Researcher: The surface this nanobody covers on Alr4706, a bacterial protein, is a short helix and the loops around it.

The target sequence: MLHIKQLFAISIKFWRKKMDSLIGQIVLFAGNFAPHGWALCNGQLLSIQEYTAVYSILGTTFGGDGVQTFALPNLPIVPDTDGKGESRYIICLYGIYPSRW

The starting nanobody: QVQLVESGGGVVQPGRSLRLSCAASGSISSSALIGWYRQAPGKQRELVASINVVRGRRNYADSVKGRFTISRDNSKNTMYLQMNSLKPEDTAVYYCYAFYYSYDDDSSNDVADYWGQGTQVTVSS

Predicted complex (target, then binder):
Amino acid sequence: MLHIKQLFAISIKFWRKKMDSLIGQIVLFAGNFAPHGWALCNGQLLSIQEYTAVYSILGTTFGGDGVQTFALPNLPIVPDTDGKGESRYIICLYGIYPSRW
Amino acid sequence: QVQLVESGGGVVQPGRSLRLSCAASGSISSSALIGWYRQAPGKQRELVASINVVRGRRNYADSVKGRFTISRDNSKNTMYLQMNSLKPEDTAVYYCYAFYYSYDDDSSNDVADYWGQGTQVTVSS
């Protein structure tokens, strides 16, 4: 019989695997920060050596020199309909590597 | 588990050409990024040339543009660096590099980068 902690750990791993995002996935996020493993889409330059998986997907489509750096998308802040708040685009830097097939 | 083996280095006079080869033990057609780096004594390792396999784009350091050409032959699992009009400042150890990804049935993916052992290129009179 499995211990309750082992059953809970198995469930958490299963939930996390199903909820993992694709590297390069962009979502609209209502926080004013990027969660761990994500970045705001502010057009910033990233190191190719540090983010090789993201670079293989994006290339220099949004900028960078393709030697040391590449850029993330630069996407607008999205205001609330009533103007009371705003959302921001974030891009996944850590996650499942997307399969082309 | 992938091994990369460089060859073709040597000592040459300025203005001459060399062709480096990098044989891979695994399929390079499933790589995401391949390339050549170099390191001169007392300097940091720098990218020379790369192919972003996913995007189908080649990139070169400014110092080698127009003189060096990166290519690959998937049927031989080999990548190449054609180095023309060599200069003394091209003297370095040259490393081939490959970034791989793998896919399996449980949707997990493994990514790993691999480096060759290096081959010396010396350009001197």

Numbering is sequential along each chain, not an antibody scheme. What holds the two together?

Modeller: Every structure and binding verdict here comes from computation, not measurement. The binder's CDR1, CDR2 and CDR3 meet the target's helix around Thr52 and Tyr55, while CDR3 also reaches the target's Tyr97 loop.

Researcher: The first trial is Val54Tyr/Phe99Ser. In CDR2, Val54 rests on target Ser56; in CDR3, Phe99 covers target Thr52 and Ala53. What happens?

Modeller: Predicted binding is much weaker, and no reliable complex forms. Tyrosine may crowd the helix, or serine may leave it uncovered.

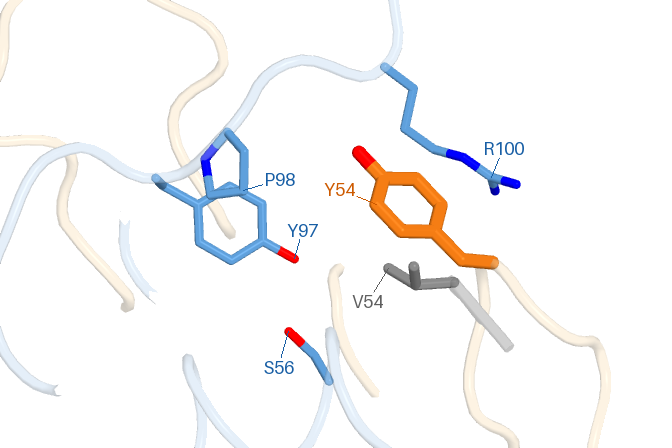
Val54Tyr near target Ser56 and Arg100, with the old side chain gray, the new orange and target residues blue. Here and below, any dashes link polar atoms that lie close in one sampled model; some don't hold up in repeat predictions, and the text doesn't count them.

Researcher: And Ala32Leu/Phe99Leu/Tyr101Glu? CDR1's Ala32 grazes target Ser56 and Tyr97, Phe99 covers the helix, and CDR3's Tyr101 lies against target Tyr97.

Modeller: This is a better predicted binder and becomes the incumbent. Leu32 and Glu101 both contact target Tyr97, Glu101 hydrogen-bonds to target Ser99, and Leu99 keeps target Thr52. Added nonpolar contact and a new polar partner may both help.

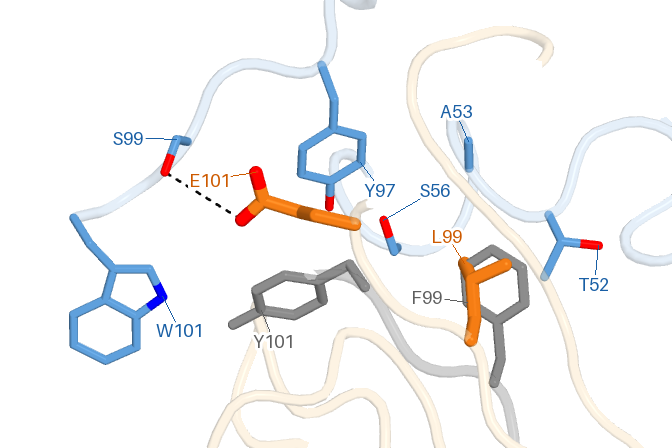
Tyr101Glu and Phe99Leu with target Thr52, Tyr97 and Ser99.

Researcher: What about Asn52Tyr/Arg55Pro/Asn109Val? CDR2's Asn52 and Arg55 hydrogen-bond to the target helix's backbone, and CDR3's Asn109 to the backbone of target Leu93 and Gly95.

Modeller: It underperforms badly in silico, with no trustworthy pose. Proline and valine side chains cannot make those bonds, and tyrosine probably overshoots its partners.

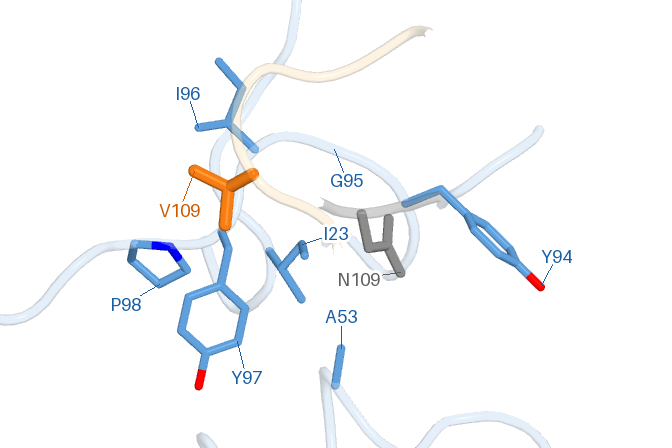
Asn109Val beside target Ile23, Tyr94 and Gly95.

Researcher: Take Asn59Tyr/Tyr97Asp/Tyr103Trp. CDR2's Asn59 hydrogen-bonds to target Tyr55. In CDR3, the binder's own Tyr97 touches target Thr52, and Tyr103's backbone bonds to target Lys13.

Modeller: The set is predicted to be strongly deleterious, and its placement is uncertain. Possibly position 59 lacks room for a ring, or aspartate cannot replace aromatic packing.

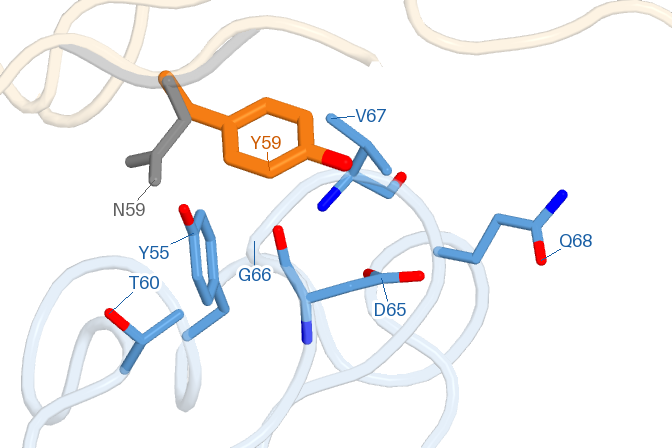
Asn59Tyr near target Tyr55 and Gly66.

Researcher: How does Leu32Trp/Val54Gln/Asn109Ile fare? Leu32 contacts target Tyr97, Val54 touches target Ser56 and Arg100, and Asn109 holds the target's backbone.

Modeller: It is a far poorer predicted binder, without a dependable pose. Tryptophan may be too large, and isoleucine gives up the amide's hydrogen bonds, but the causes cannot be separated.

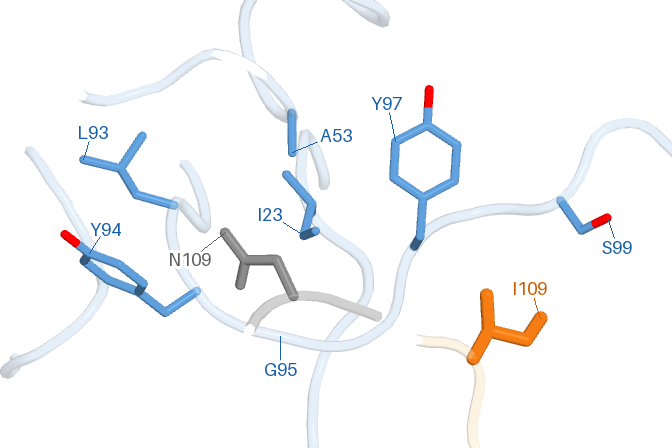
Asn109Ile near target Leu93, Tyr94 and Gly95.

Researcher: Consider Val53Glu/Asn59Gln/Asn109His. CDR2's Val53 skims target Arg100, while both asparagines retain their hydrogen bonds in the incumbent.

Modeller: Predicted binding is weaker. Glu53's backbone bonds to target Arg100, but Gln59 loses the bond to target Tyr55 and His109 only brushes the loop. Asparagine's short reach may suit both sites.

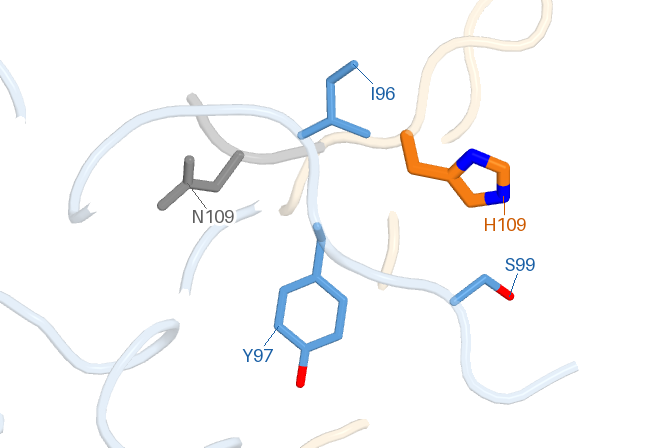
Asn109His with target Ile96, Tyr97 and Ser99.

Researcher: What of Ser50Lys/Glu101Asn/Asp110His? CDR2's Ser50 grazes target Tyr55, Glu101 bonds to target Ser99, and CDR3's Asp110 forms a salt bridge with target Arg16.

Modeller: These are predicted to be highly deleterious, leaving no credible pose. Removing two acids and adding lysine may be unfavorable near the target's arginines.

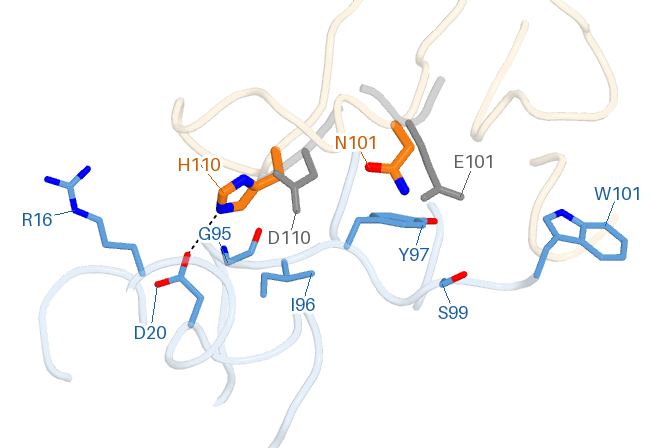
Asp110His and Glu101Asn near target Arg16, Tyr97 and Ser99.

Researcher: And Ser108Asp/Asp110Tyr, both in CDR3? Ser108 hardly reaches target Tyr94; Asp110 pairs with target Arg16 and bonds to target Tyr97's backbone.

Modeller: This underperforms in silico. Asp108 takes over the salt bridge, and Tyr110 bonds to target Asp20 and lies on target Gly95 and Ile96. However, binder Asn109 loses target Ile23 and Leu93, so the loop may sit less well.

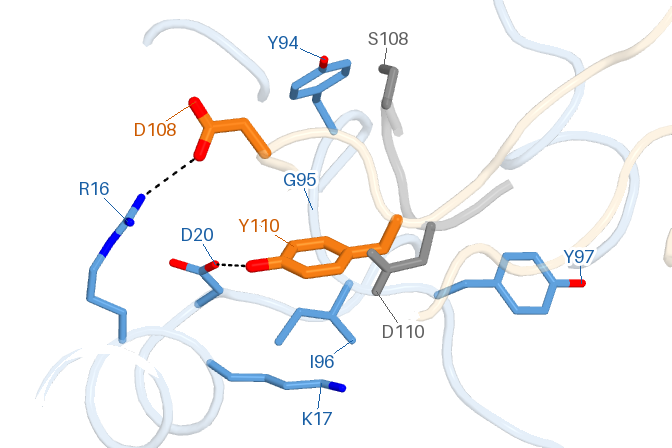
Asp110Tyr and Ser108Asp with target Arg16, Asp20 and Ile96.

Researcher: What comes of Leu33Phe/Ser108Arg? CDR1's Leu33 leans on target Tyr55, and Ser108 makes little contact.

Modeller: Predicted binding is stronger, making this the incumbent. Phe33 spans target Ile48, Thr52 and Tyr55, Arg108 lies along target Lys17, and the binder's framework Tyr37 meets target Gln49. The broader ring plausibly covers this largely nonpolar patch better, although binder Asn109 loses two hydrogen bonds.

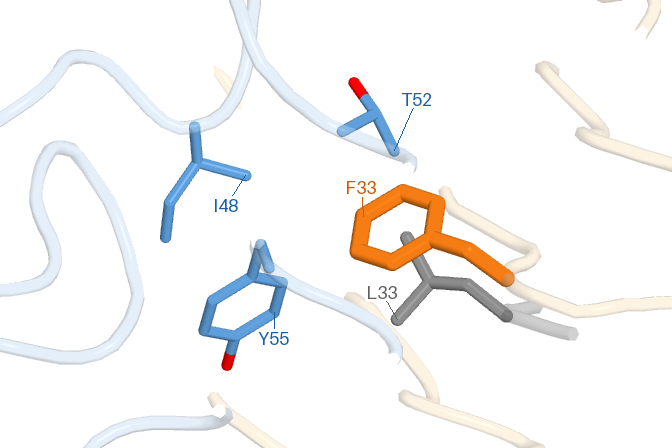
Leu33Phe against target Ile48, Thr52 and Tyr55.

Researcher: Then Val54Ile/Leu99Ile? Val54 contacts target Ser56 and, through its backbone, target Arg100. Leu99 covers target Thr52 and Ala53.

Modeller: The variant is a much poorer predicted binder and finds no convincing pose. Both changes are chemically mild, so an extra carbon or shifted branch may disturb a close fit.

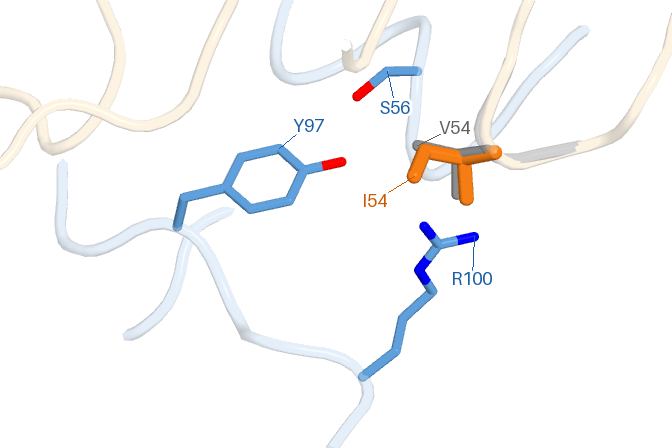
Val54Ile beside target Ser56 and Arg100.

Researcher: How about Asp106Tyr/Ser107Gly/Asp110Ile in CDR3? The first two have no lasting contacts, and Asp110 now only skims target Lys17, Gly95 and Ile96.

Modeller: It outperforms the incumbent in silico and replaces it. Tyr106 lies against target Lys13 and Arg16, on another helix, while Gly107 and Ile110 make glancing contact. Binder Arg108 gains a salt bridge to target Asp20, despite nearing target Arg16's like charge. Tyrosine may suit those long basic side chains, and glycine may help the loop turn.

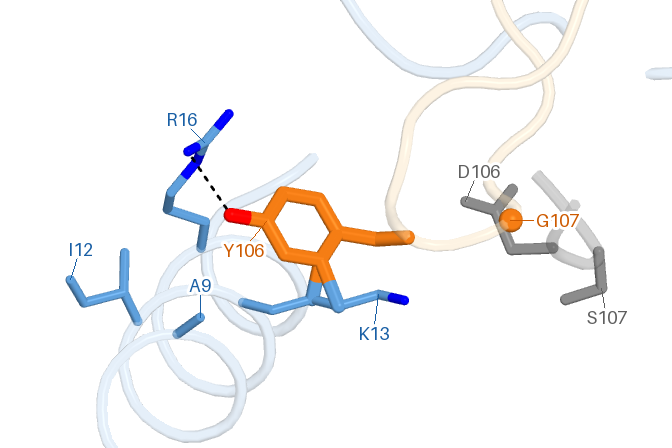
Asp106Tyr and Ser107Gly near target Lys13 and Arg16.

Researcher: What does Gly56Arg/Ser102Glu/Val111Ala do? CDR2's Gly56 and CDR3's Ser102 have no steady partners; CDR3's Val111 touches target Ala53 and Tyr97.

Modeller: It is predicted to be neutral, so the incumbent stays. Neither new charge finds a partner, which probably explains their lack of effect, and Ala111 still reaches target Tyr97.

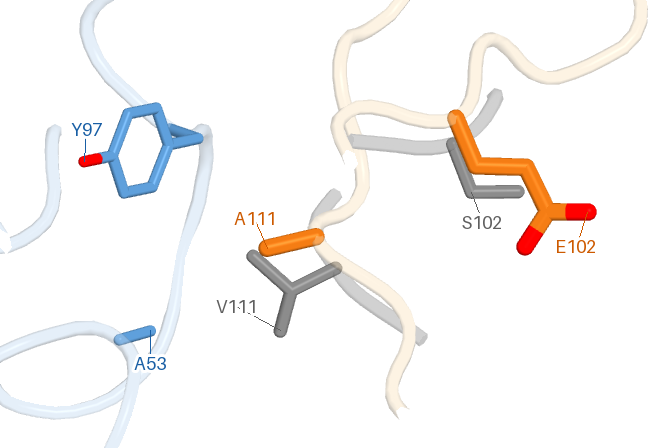
Val111Ala and Ser102Glu, with target Ala53 and Tyr97.

Researcher: And Tyr97Thr/Tyr106His? Binder Tyr97 packs and hydrogen-bonds with target Thr52, and Tyr106 rests on target Lys13 and Arg16.

Modeller: This is a poorer predicted binder. Thr97 has no stable contact, and His106 just grazes target Arg16. The smaller side chains seem unable to bridge those gaps.

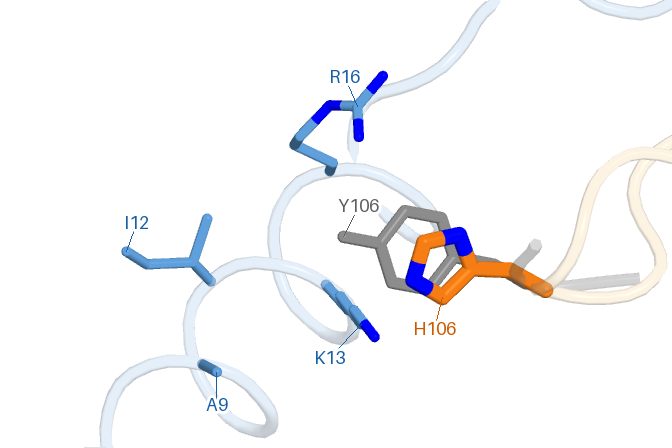
Tyr106His near target Lys13 and Arg16.

Researcher: What about Leu32Val/Asn52Ser/Arg108His? Leu32 touches target Tyr97, Asn52 bonds to target Tyr55's backbone, and Arg108 pairs with target Asp20.

Modeller: Predicted binding is far weaker. Val32 keeps its partner, Ser52 bonds to target Ser56's backbone instead, and His108 hydrogen-bonds to target Asp20 without a salt bridge. Binder Phe33 loses target Ile48 and both recently gained framework contacts vanish, suggesting the binder shifts.

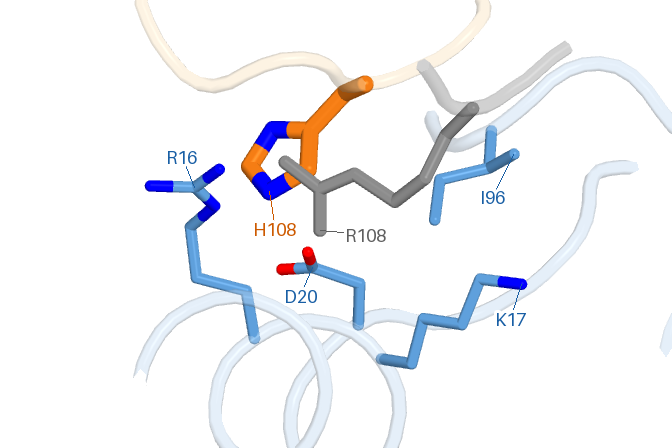
Arg108His with target Arg16, Asp20 and Ile96.

Researcher: Consider Arg55Asp/Arg57Pro/Gly107Lys. In CDR2, Arg55 hydrogen-bonds to target Thr61 and the backbone of target Ile57, and Arg57 to target Thr60. Gly107 brushes target Lys13.

Modeller: It underperforms by a wide margin in silico. All those bonds disappear: Asp55 only skims target Gly59, while Pro57 and Lys107 find no steady partner. This threonine-bearing loop appears to favor long hydrogen-bond donors.

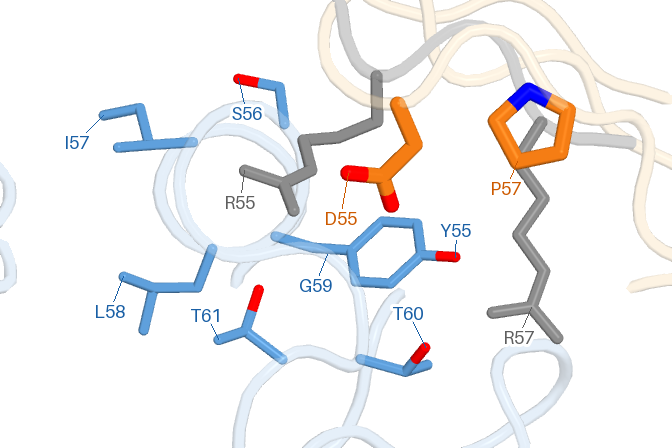
Arg55Asp and Arg57Pro near target Ile57, Thr60 and Thr61.

Researcher: How does Phe33Tyr/Tyr97Ser/Arg108Lys compare? Phe33 covers the target's Ile48 patch, binder Tyr97 holds target Thr52, and Arg108 pairs with target Asp20.

Modeller: The combination is predicted to be strongly deleterious. Tyr33 and Lys108 preserve their contacts, but Ser97 loses its partner, and the binder's framework loses its Tyr37 contact and Leu47 hydrogen bond. The missing ring at 97 is a suspect, though Tyr33's added hydroxyl could also interfere.

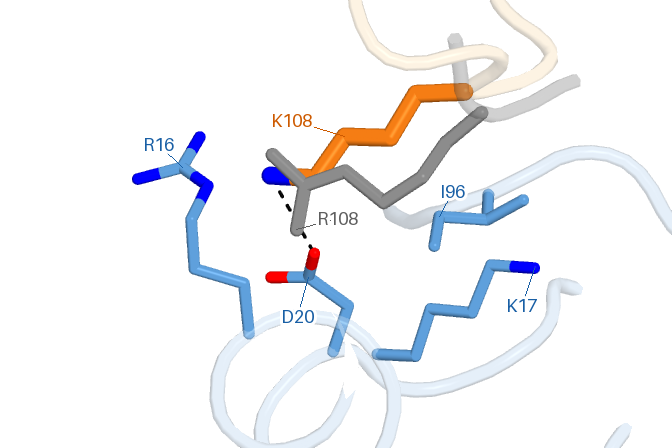
Arg108Lys with target Arg16, Asp20 and Ile96.

Researcher: And Ser102Glu/Val111Ala on their own? Ser102 is free of the target, and Val111 touches target Ala53 and Tyr97.

Modeller: Predicted binding is essentially unchanged. Glu102 remains unpaired and Ala111 makes only light contact, so the valine's packing seems dispensable.

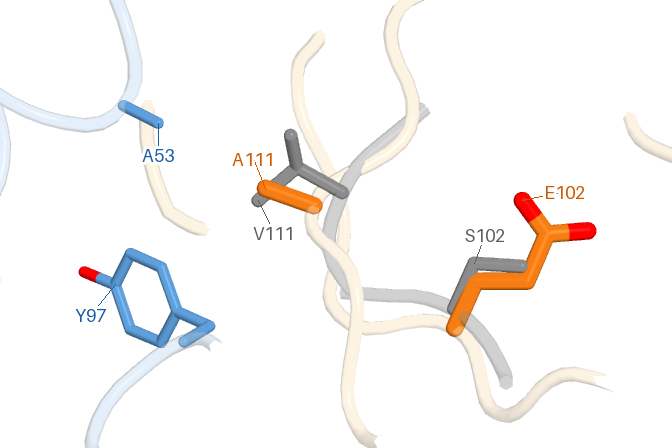
Val111Ala and Ser102Glu, shown with target Ala53 and Tyr97.

Researcher: What about Arg108Trp/Ile110Leu? Arg108 contacts target Asp20 and Ile96 close to target Arg16, and Ile110 grazes target Gly95 and Tyr97.

Modeller: The pair is predicted to be neutral, and the incumbent stands. Trp108 lies against target Arg16, Lys17 and Ile96, while Leu110 skims target Arg16. Broader packing and relief from charge repulsion may offset the lost salt bridge.

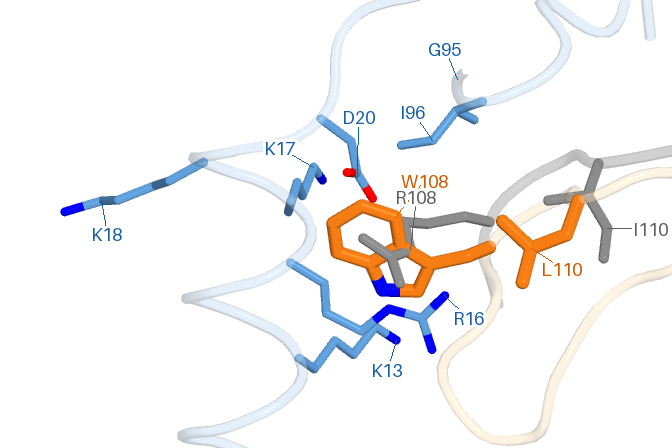
Arg108Trp and Ile110Leu near target Arg16, Lys17 and Ile96.

Researcher: Which design is best overall?

Modeller: The one carrying Ala32Leu/Leu33Phe/Phe99Leu/Tyr101Glu/Asp106Tyr/Ser107Gly/Ser108Arg/Asp110Ile. It is a far better predicted binder than the start, with a confidently modelled interface.

Its sequence: QVQLVESGGGVVQPGRSLRLSCAASGSISSSLFIGWYRQAPGKQRELVASINVVRGRRNYADSVKGRFTISRDNSKNTMYLQMNSLKPEDTAVYYCYALYESYDDYGRNIVADYWGQGTQVTVSS

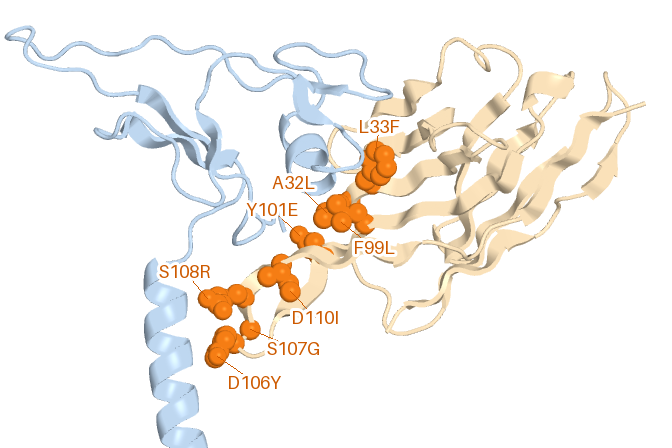
The whole final complex, target pale blue and binder pale orange, with side chains that differ from the start as orange spheres.

Researcher: So what does this target want from a binder?

Modeller: Substitutions came in groups, so individual roles are inferences. The predictions favor covering the target's Ile48, Thr52, Ala53 and Tyr55 with binder Phe33, Tyr97 and Leu99. They favor binder Leu32 and Glu101 at the target's Tyr97 and Ser99, with Asn109 alongside. In CDR2, they favor compact Val54, short amides at 52 and 59 for target Tyr55, and arginines at 55 and 57 for the threonine loop. Toward the target's Lys13 to Asp20 stretch, they favor binder Tyr106 and a large residue at 108, arginine or tryptophan. Binder positions 56, 102 and 111 look tolerant. The changes to avoid, on these predictions, are enlarging binder residue 54, shrinking binder Tyr97, and removing CDR2's hydrogen-bond donors.